User: A tyrosine sits on a strand near the start of this target, a calcium-binding protein from the Rhizobium/Agrobacterium group, and several side chains of an 88-residue minibinder gather around its ring.

The target is: MSIKYTAGGYLGSGESNDVLVATGGAAHLDGGRGSDNLNGGKGDDILQGGKGNDYMYGGGGNDTFLWLASDVDGSTDKIFDFGGAGEASGDRLTFRGMGVDSTLNLVSHTAGVDGHVIYKYDLFDSNTGQHNYISIESVNGKPLTADDYAFYGSVPNAAV

The starting binder is: DEHEEFFEKLVEVLLRTIAIRLGESVEKVKSKKDLYNLMKYFAKNGFSEDIAKKELKRIAPELSEKDIETLVIILKDMVKEYKRRKNQ

The predicted pose of the binder on its target:
């Protein structure tokens, strides 16, 4: 386990369990493989946990939590500070390269502290049949709506 | 002060790392002041593995010995990085 820092821009790690820290402007933190701890800064950051069970803090700004299709491996990821759920602006989830019938479905929720609510989502990639689970601590207590996530660059399933 | 902002970020990341290892929310780990003081002590006086182990066990007694050893490595690196930036 190691700790790495960036003042902004891209910071990737290898296949070990790492702590990534953004200390300045907008950053792209990429955990790669392993169970990684990603810490965004004050800017609008991109946090990509990668494969494995990842722990993400977006920090300030409007952050993007990113999954590529290759990141979907049956793992569970956790976002600790999701801001702006159900609002037109705020943090958001972005999914790239998954099948055209992919879904994000709410599975369960539980109370957190200070009015937060922890929501568990099932991310399904219809091209591969793989699932990830995403645990989101919502700072305003609201669940995600369609304004809080998007699928981009979707690939056809065999039926398309 | 950007050095103080960086220092506080490191303390926050250390607290989060402890919370993850304990399986607890950050708000339940009531140790931020103790971690701040420990890191400030090391920044001033130099890093000591023995003091770090003792203080991490006092601050978070539920941590395993393996988790303590991992946190000592992280804490040592944090102190080194803070001092490196402050000397530039």
């Amino acid at each position: 386990m190691s700790i790495k820092y960036t003042a902004g821009g891209y910071l990737g790690s290898g296949e070990s369990n790492d702590v990534l820290v953004a200390t300045g402007g907008a950053a792209h933190l990429d955990g790669g493989r392993g169970s990684d701890n990603l810490n965004g800064g004050k800017g609008d950051d991109i946090l990509q946990g990668g494969k494995g069970n990842d722990y993400m803090y977006g920090g300030g700004g409007n952050d993007t939590f990113l999954w590529l299709a290759s990141d979907v491996d049956g793992s569970t990821d956790k976002i600790f500070d999701f801001g702006g759920a159900g609002e037109a602006s705020g943090d958001r989830l972005t999914f790239r390269g998954m099948g055209v019938d992919s879904t994000l479905n709410l599975v369960s929720h539980t109370a957190g502290v200070d009015g937060h609510v922890i929501y568990k989502y099932d991310l399904f990639d219809s091209n591969t049949g793989q699932h990830n689970y995403i645990s989101i601590e919502s700072v305003n207590g609201k669940p995600l709506t369609a304004d809080d996530y998007a699928f981009y660059g979707s690939v056809p399933n065999a039926a398309v | 002060d950007e050095h103080e902002e960086f220092f506080e970020k490191l303390v926050e990341v250390l607290l989060r790392t402890i919370a993850i290892r304990l399986g607890e929310s950050v708000e339940k780990v009531k140790s931020k002041k103790d971690l701040y003081n420990l890191m400030k002590y090391f920044a001033k006086n130099g890093f000591s593995e023995d003091i770090a182990k003792k203080e991490l066990k006092r601050i978070a007694p539920e941590l395993s010995e393996k988790d303590i050893e991992t946190l000592v490595i992280i804490l040592k690196d944090m102190v080194k990085e803070y001092k490196r930036r402050k000397n530039q």

How do they meet?

Advisor: That ring is the target's Tyr5, contacted by the binder's Phe6, Leu10, Asp77 and Glu81. Binder helices 1 and 4 lie against the target's strands, and a loop after helix 1 reaches toward the target's Val113. All structures and outcomes here are computed, with none measured in an experiment. Each variant is made from the template, meaning the best design so far.

User: In helix 1, the binder's Arg16 hydrogen-bonds to the target's Asn39 and lies against its Tyr57. Would Arg16Asn help or hurt the predicted interaction?

Advisor: Hurt, badly. The variant has no reliable modelled pose, so its contacts are unknown. Asparagine may be too short to stand in for arginine.

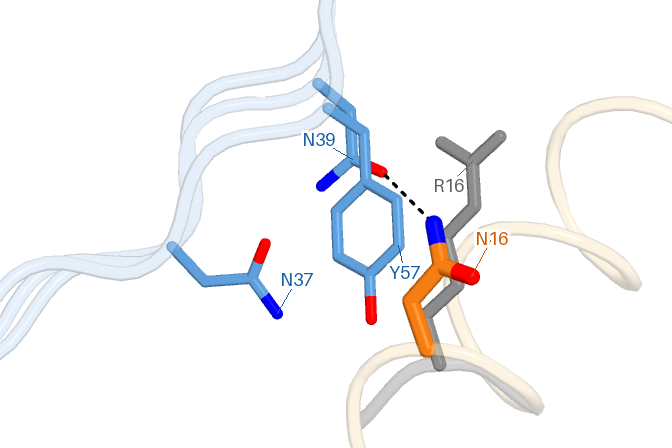
Arg16Asn near the target's Asn37, Asn39 and Tyr57, with the old side chain gray, the new one orange and target residues blue. These views use one predicted model apiece and draw its polar contacts as dashes; some don't hold up in repeat predictions, and the text doesn't count them.

User: Where does Arg16Trp, replacing that same arginine, stand against the template in predicted binding?

Advisor: Far behind, and again the binder cannot be placed with confidence. Bulk alone apparently cannot replace arginine's flexible reach and polar tip.

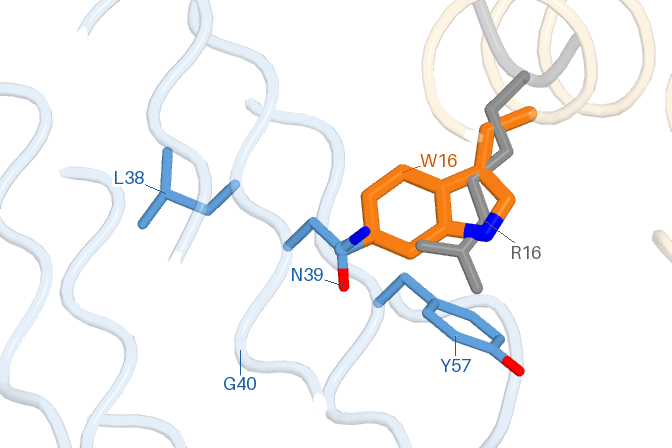
Arg16Trp near the target's Asn39 and Tyr57.

User: The binder's loop residue Glu27 touches the target's Val113, close to its Asp114 and Glu137. Tell me plainly whether Glu27Tyr helps or harms predicted binding.

Advisor: It helps greatly, and becomes the template. The ring rests against the target's His116, Glu137 and Val139. The binder's Ser25 gains a hydrogen bond to that Glu137, while its Asp77 loses one to the target's Tyr5. The gain probably comes from removing repulsion between acids and adding a broad packing surface.

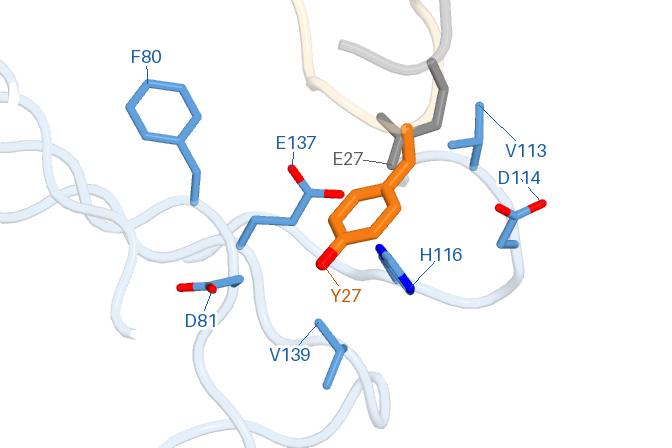
Glu27Tyr near the target's Asp114, His116, Glu137 and Val139.

User: In helix 1, the binder's Lys9 touches the target's Val21 and hydrogen-bonds to its Gly40 backbone. True or false: Lys9Ile would outperform the template in predicted binding.

Advisor: True, and it is carried forward. Isoleucine trades both contacts for one with the target's Thr23. Nonpolar packing may be worth more here than a hydrogen bond from a mobile lysine.

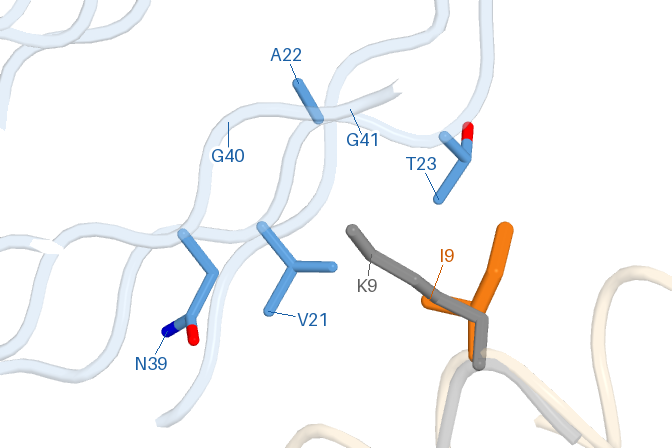
Lys9Ile near the target's Val21, Thr23 and Gly40.

User: The binder's Ser25 now has that hydrogen bond to the target's Glu137. I'm curious whether Ser25Thr is expected to hold the target more firmly.

Advisor: No, less firmly. Threonine loses the bond and meets the target's Ile118. The binder's Ile20 and Val26 leave the target's Tyr57, and its Tyr27 leaves the target's His116, although its Ile74 gains contact with the target's Ser2 and Ile3. The extra methyl seems to displace the loop.

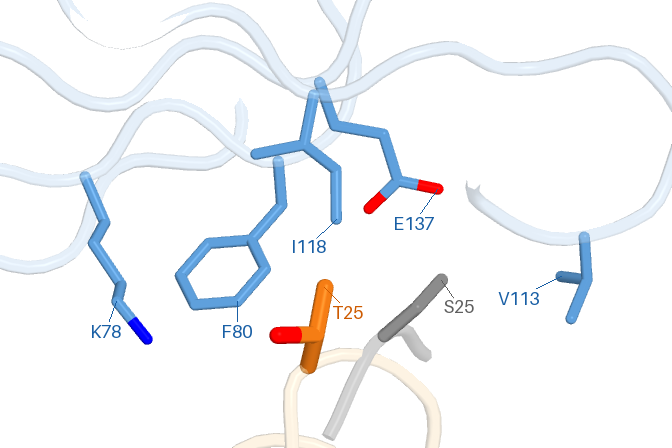
Ser25Thr near the target's Ile118 and Glu137.

User: In helix 4, the binder's Glu81 leans on the target's Tyr5. Would Glu81Val help or hurt, by prediction?

Advisor: Hurt. Valine still touches that ring, and the binder's Asp77 regains its hydrogen bond to it, but the binder's Phe6 loses contact. A shorter side chain may fit the ring less well.

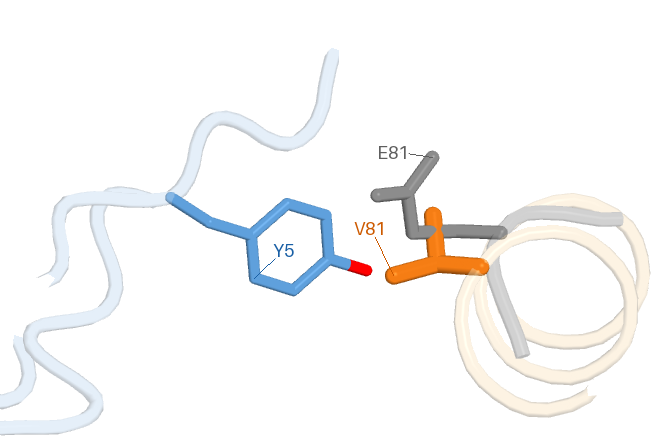
Glu81Val beside the target's Tyr5.

User: The binder's Tyr27 covers the target's His116, Glu137 and Val139. Where does Tyr27Lys stand in predicted binding?

Advisor: Behind the template. Lysine touches the target's Val113 and forms a salt bridge with its Asp114, but the ring's contacts go, as does the binder's Ser25 hydrogen bond. Opposite charge apparently does not repay the lost packing.

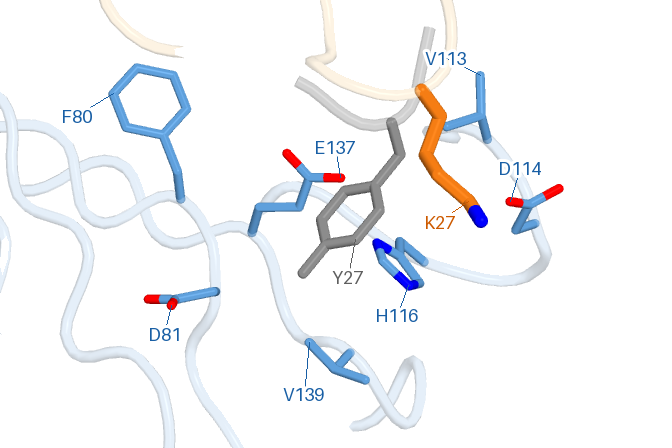
Tyr27Lys near the target's Val113, Asp114, His116 and Glu137.

User: The binder's Lys83, in helix 4, has no lasting contact with the target. Does Lys83Leu help or harm predicted binding?

Advisor: Neither, really, so the template stays. Leucine is also clear of the interface, which likely explains the tie.

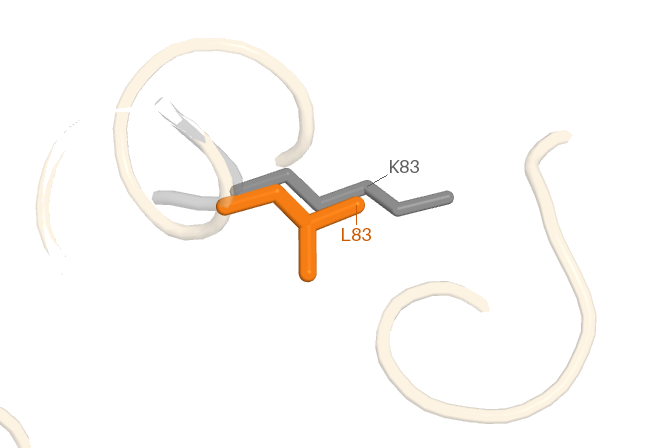
Lys83Leu, with no target residue close enough to draw.

User: The binder's loop residue Val26 rests on the target's Tyr57. True or false: Val26Pro would beat the template in predicted binding.

Advisor: True, and it becomes the template. Proline sits against the target's Phe80 instead, and the binder's Ile20 also leaves the target's Tyr57. Proline restricts the backbone, so it may steady the loop while presenting a compact nonpolar face to the aromatic ring.

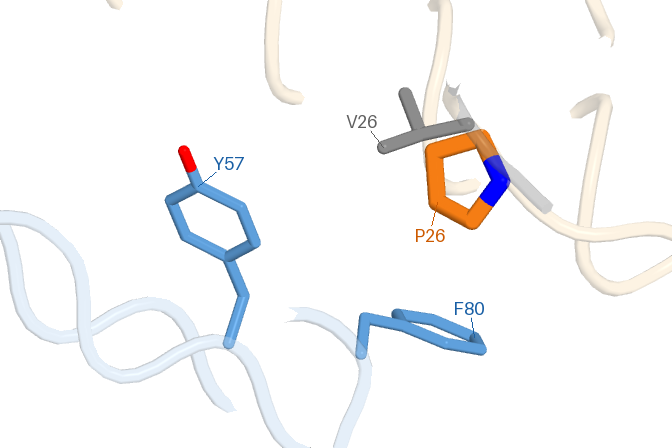
Val26Pro near the target's Tyr57 and Phe80.

User: The binder's Arg16 still contacts the target's Asn39 and Tyr57. On this template, is Arg16Asn expected to bind more firmly?

Advisor: No, less firmly, though this time there is a pose to read. Asparagine keeps both contacts and adds a hydrogen bond, involving backbone, with the target's Tyr57. The binder's Ile20 and Pro26 also meet that tyrosine, while Ile20 leaves the target's Phe80. These contacts do not clearly explain the decline.

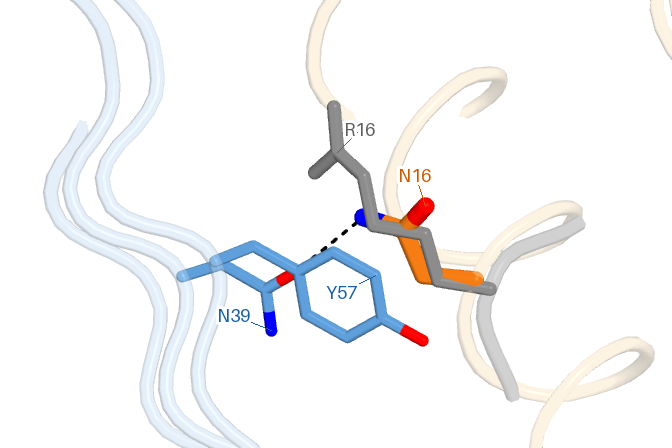
Arg16Asn beside the target's Asn39 and Tyr57.

User: In helix 4, the binder's Ile74 nestles against the target's Met1 and Ile3. Would Ile74Leu help or hurt the modelled interaction?

Advisor: Neither, really, and isoleucine stays. Leucine keeps both contacts, suggesting that this greasy patch accepts either shape.

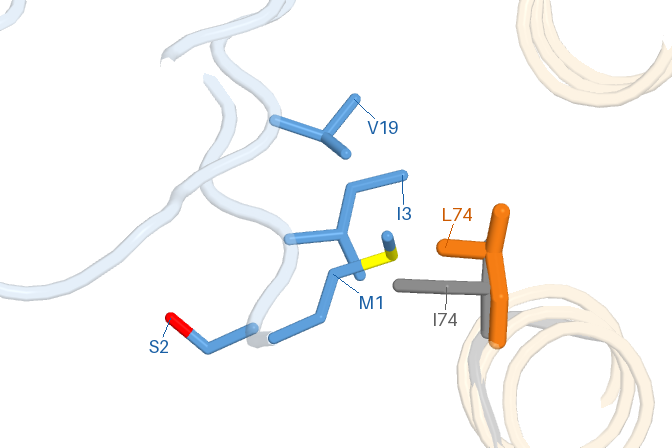
Ile74Leu near the target's Met1 and Ile3.

User: The binder's Val72, also in helix 4, makes no consistent target contact. Where does Val72Ala stand in predicted binding?

Advisor: Level with the template, which is kept. Alanine makes no steady contact either, so the interface presumably loses nothing.

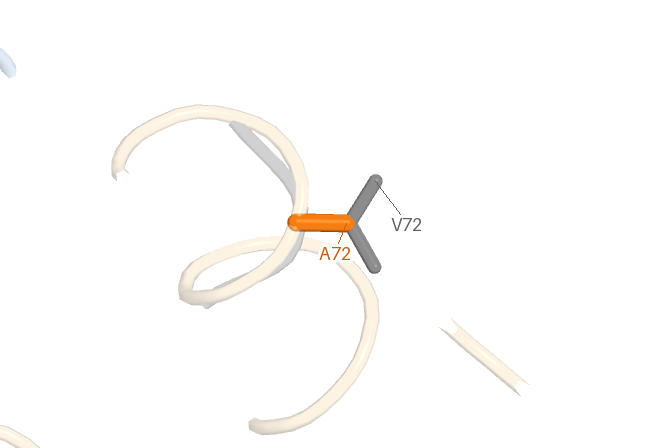
Val72Ala, with no target residue close enough to draw.

User: Back at the binder's Ile74, against the target's Met1 and Ile3, does Ile74Arg help or harm predicted binding?

Advisor: It harms it severely. Arginine touches both and also the target's Val19, while the binder's Asp77 comes off the target's Ile3. Setting a charge among nonpolar side chains probably costs more than the added contact returns.

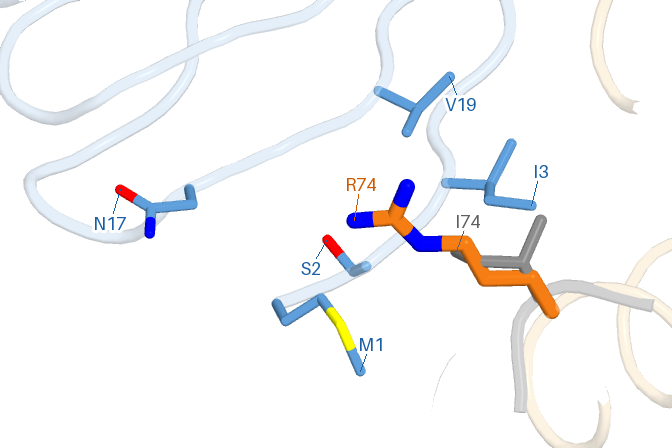
Ile74Arg near the target's Met1, Ile3 and Val19.

User: The binder's loop residue Ser31 has no regular partner on the target. True or false: Ser31Ala would outperform the template in predicted binding.

Advisor: False, the two roughly tie, and serine stays. Alanine finds no partner either, so the hydroxyl seems unimportant to the interface.

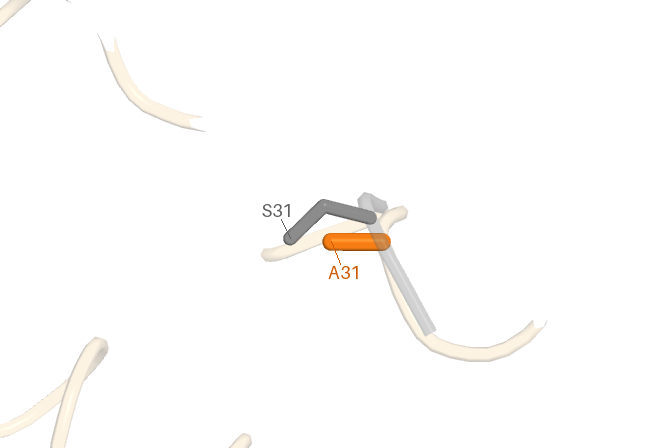
Ser31Ala, with no target residue close enough to draw.

User: The binder's Pro26 sits on the target's Phe80. Is Pro26Tyr expected to leave the target more firmly bound?

Advisor: No, far less firmly. Tyrosine meets the target's Tyr57 instead, as valine did. It gives up proline's rigidity and may be too bulky for this part of the loop.

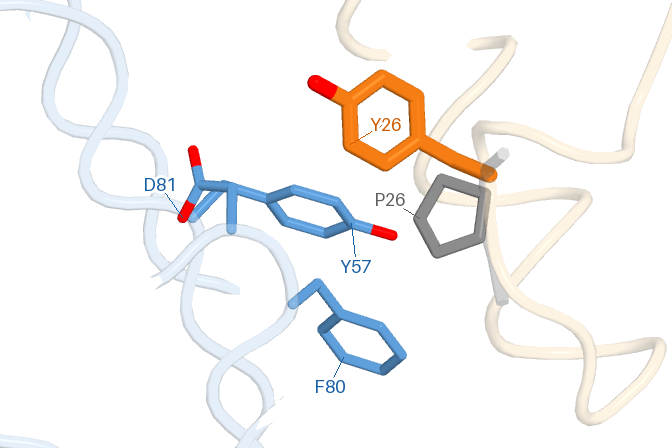
Pro26Tyr near the target's Tyr57 and Phe80.

User: With proline beside it, the binder's Tyr27 lies on the target's His116 and Glu137. Would Tyr27Lys now help or hurt, by prediction?

Advisor: Hurt, and heavily. Lysine touches the target's Val113, pairs with its Asp114 and hydrogen-bonds to its His116. But the binder's Ser25 loses its hydrogen bond, its Ile20 and Pro26 leave the target's Phe80, and Pro26 shifts to the target's Tyr57. The tyrosine at 27 appears to keep the whole loop seated.

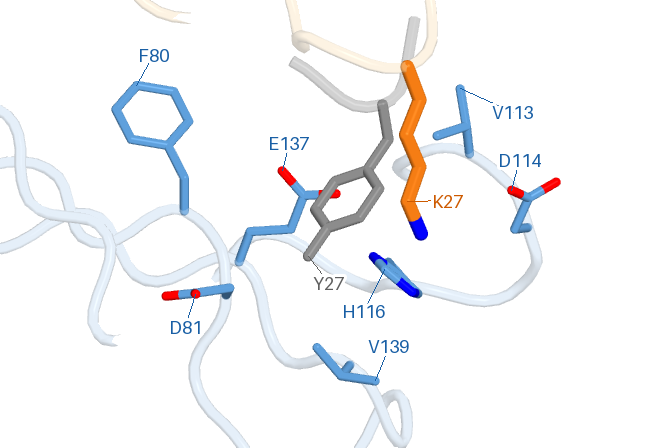
Tyr27Lys near the target's Phe80, Asp114, His116 and Glu137.

User: The binder's Glu81 still leans on the target's Tyr5. Where does Glu81Asp stand in predicted binding?

Advisor: Behind the template. Aspartate touches the ring and adds a hydrogen bond to that tyrosine, yet the binder's Asp77 loses the target's Ile3. Since valine also falls short, glutamate's length seems to matter, beyond its charge.

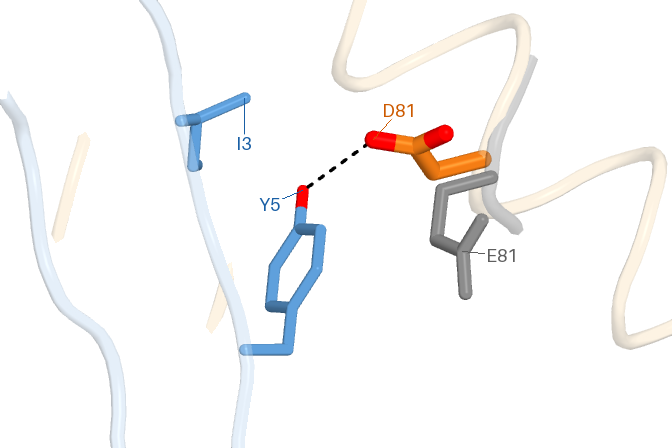
Glu81Asp near the target's Ile3 and Tyr5.

User: In helix 1, the binder's Thr17 hydrogen-bonds to the target's Asn37. Tell me plainly whether Thr17Lys helps or harms predicted binding.

Advisor: It harms it greatly. Lysine only grazes the target's Val19 and Asn37, and the binder's Asp77 regaining its hydrogen bond to the target's Tyr5 does not compensate. A long, charged side chain probably cannot reproduce threonine's close fit.

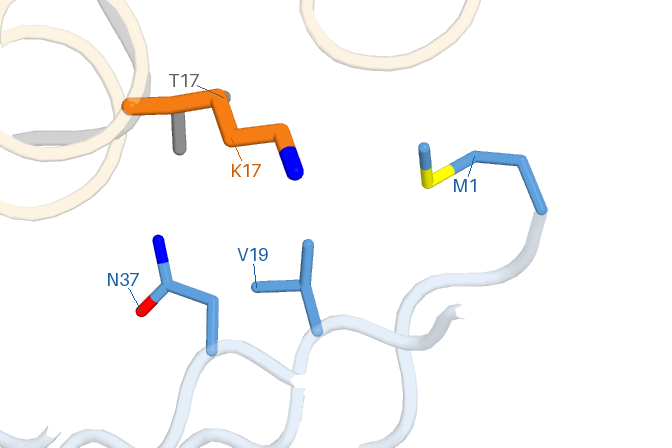
Thr17Lys near the target's Val19 and Asn37.

User: Which design is best overall?

Advisor: The one carrying Lys9Ile+Val26Pro+Glu27Tyr, which has a confidently modelled interface and is predicted to bind far better than the start.

Its sequence is: DEHEEFFEILVEVLLRTIAIRLGESPYKVKSKKDLYNLMKYFAKNGFSEDIAKKELKRIAPELSEKDIETLVIILKDMVKEYKRRKNQ

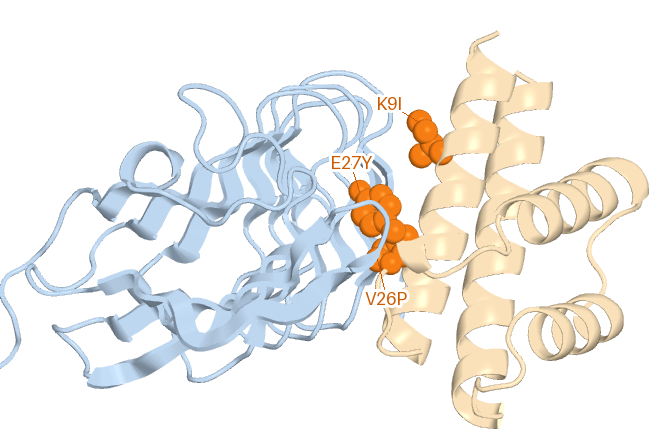
The final complex, with the target pale blue, the binder pale orange and the side chains of Lys9Ile+Val26Pro+Glu27Tyr as orange spheres.

User: What does this target want from a binder?

Advisor: Along helix 1, the predictions favor nonpolar Ile9 against the target's Thr23, small polar Thr17 bonded to its Asn37, and long Arg16 spanning its Asn39 and Tyr57. The binder's Glu5, Phe6, Leu10, Val13 and Ile20 also line the interface, though no variant tests them.

In the loop, they favor small Ser25 bonded to the target's Glu137, rigid Pro26 on its Phe80, and aromatic Tyr27 across its His116 and Glu137. In helix 4, they favor isoleucine or leucine at 74 for the target's Met1 and Ile3, and full-length Glu81 beside its Tyr5.

They argue against glutamate or lysine at binder position 27, long positive side chains at 17 and 74, extra bulk at 25 and 26, shortening at 81, and asparagine or tryptophan at 16. The replacements at 31, 72 and 83, away from the interface, make little predicted difference. Several weaker variants gain a hydrogen bond or salt bridge, so the predictions favor adding such bonds only where the surrounding packing survives.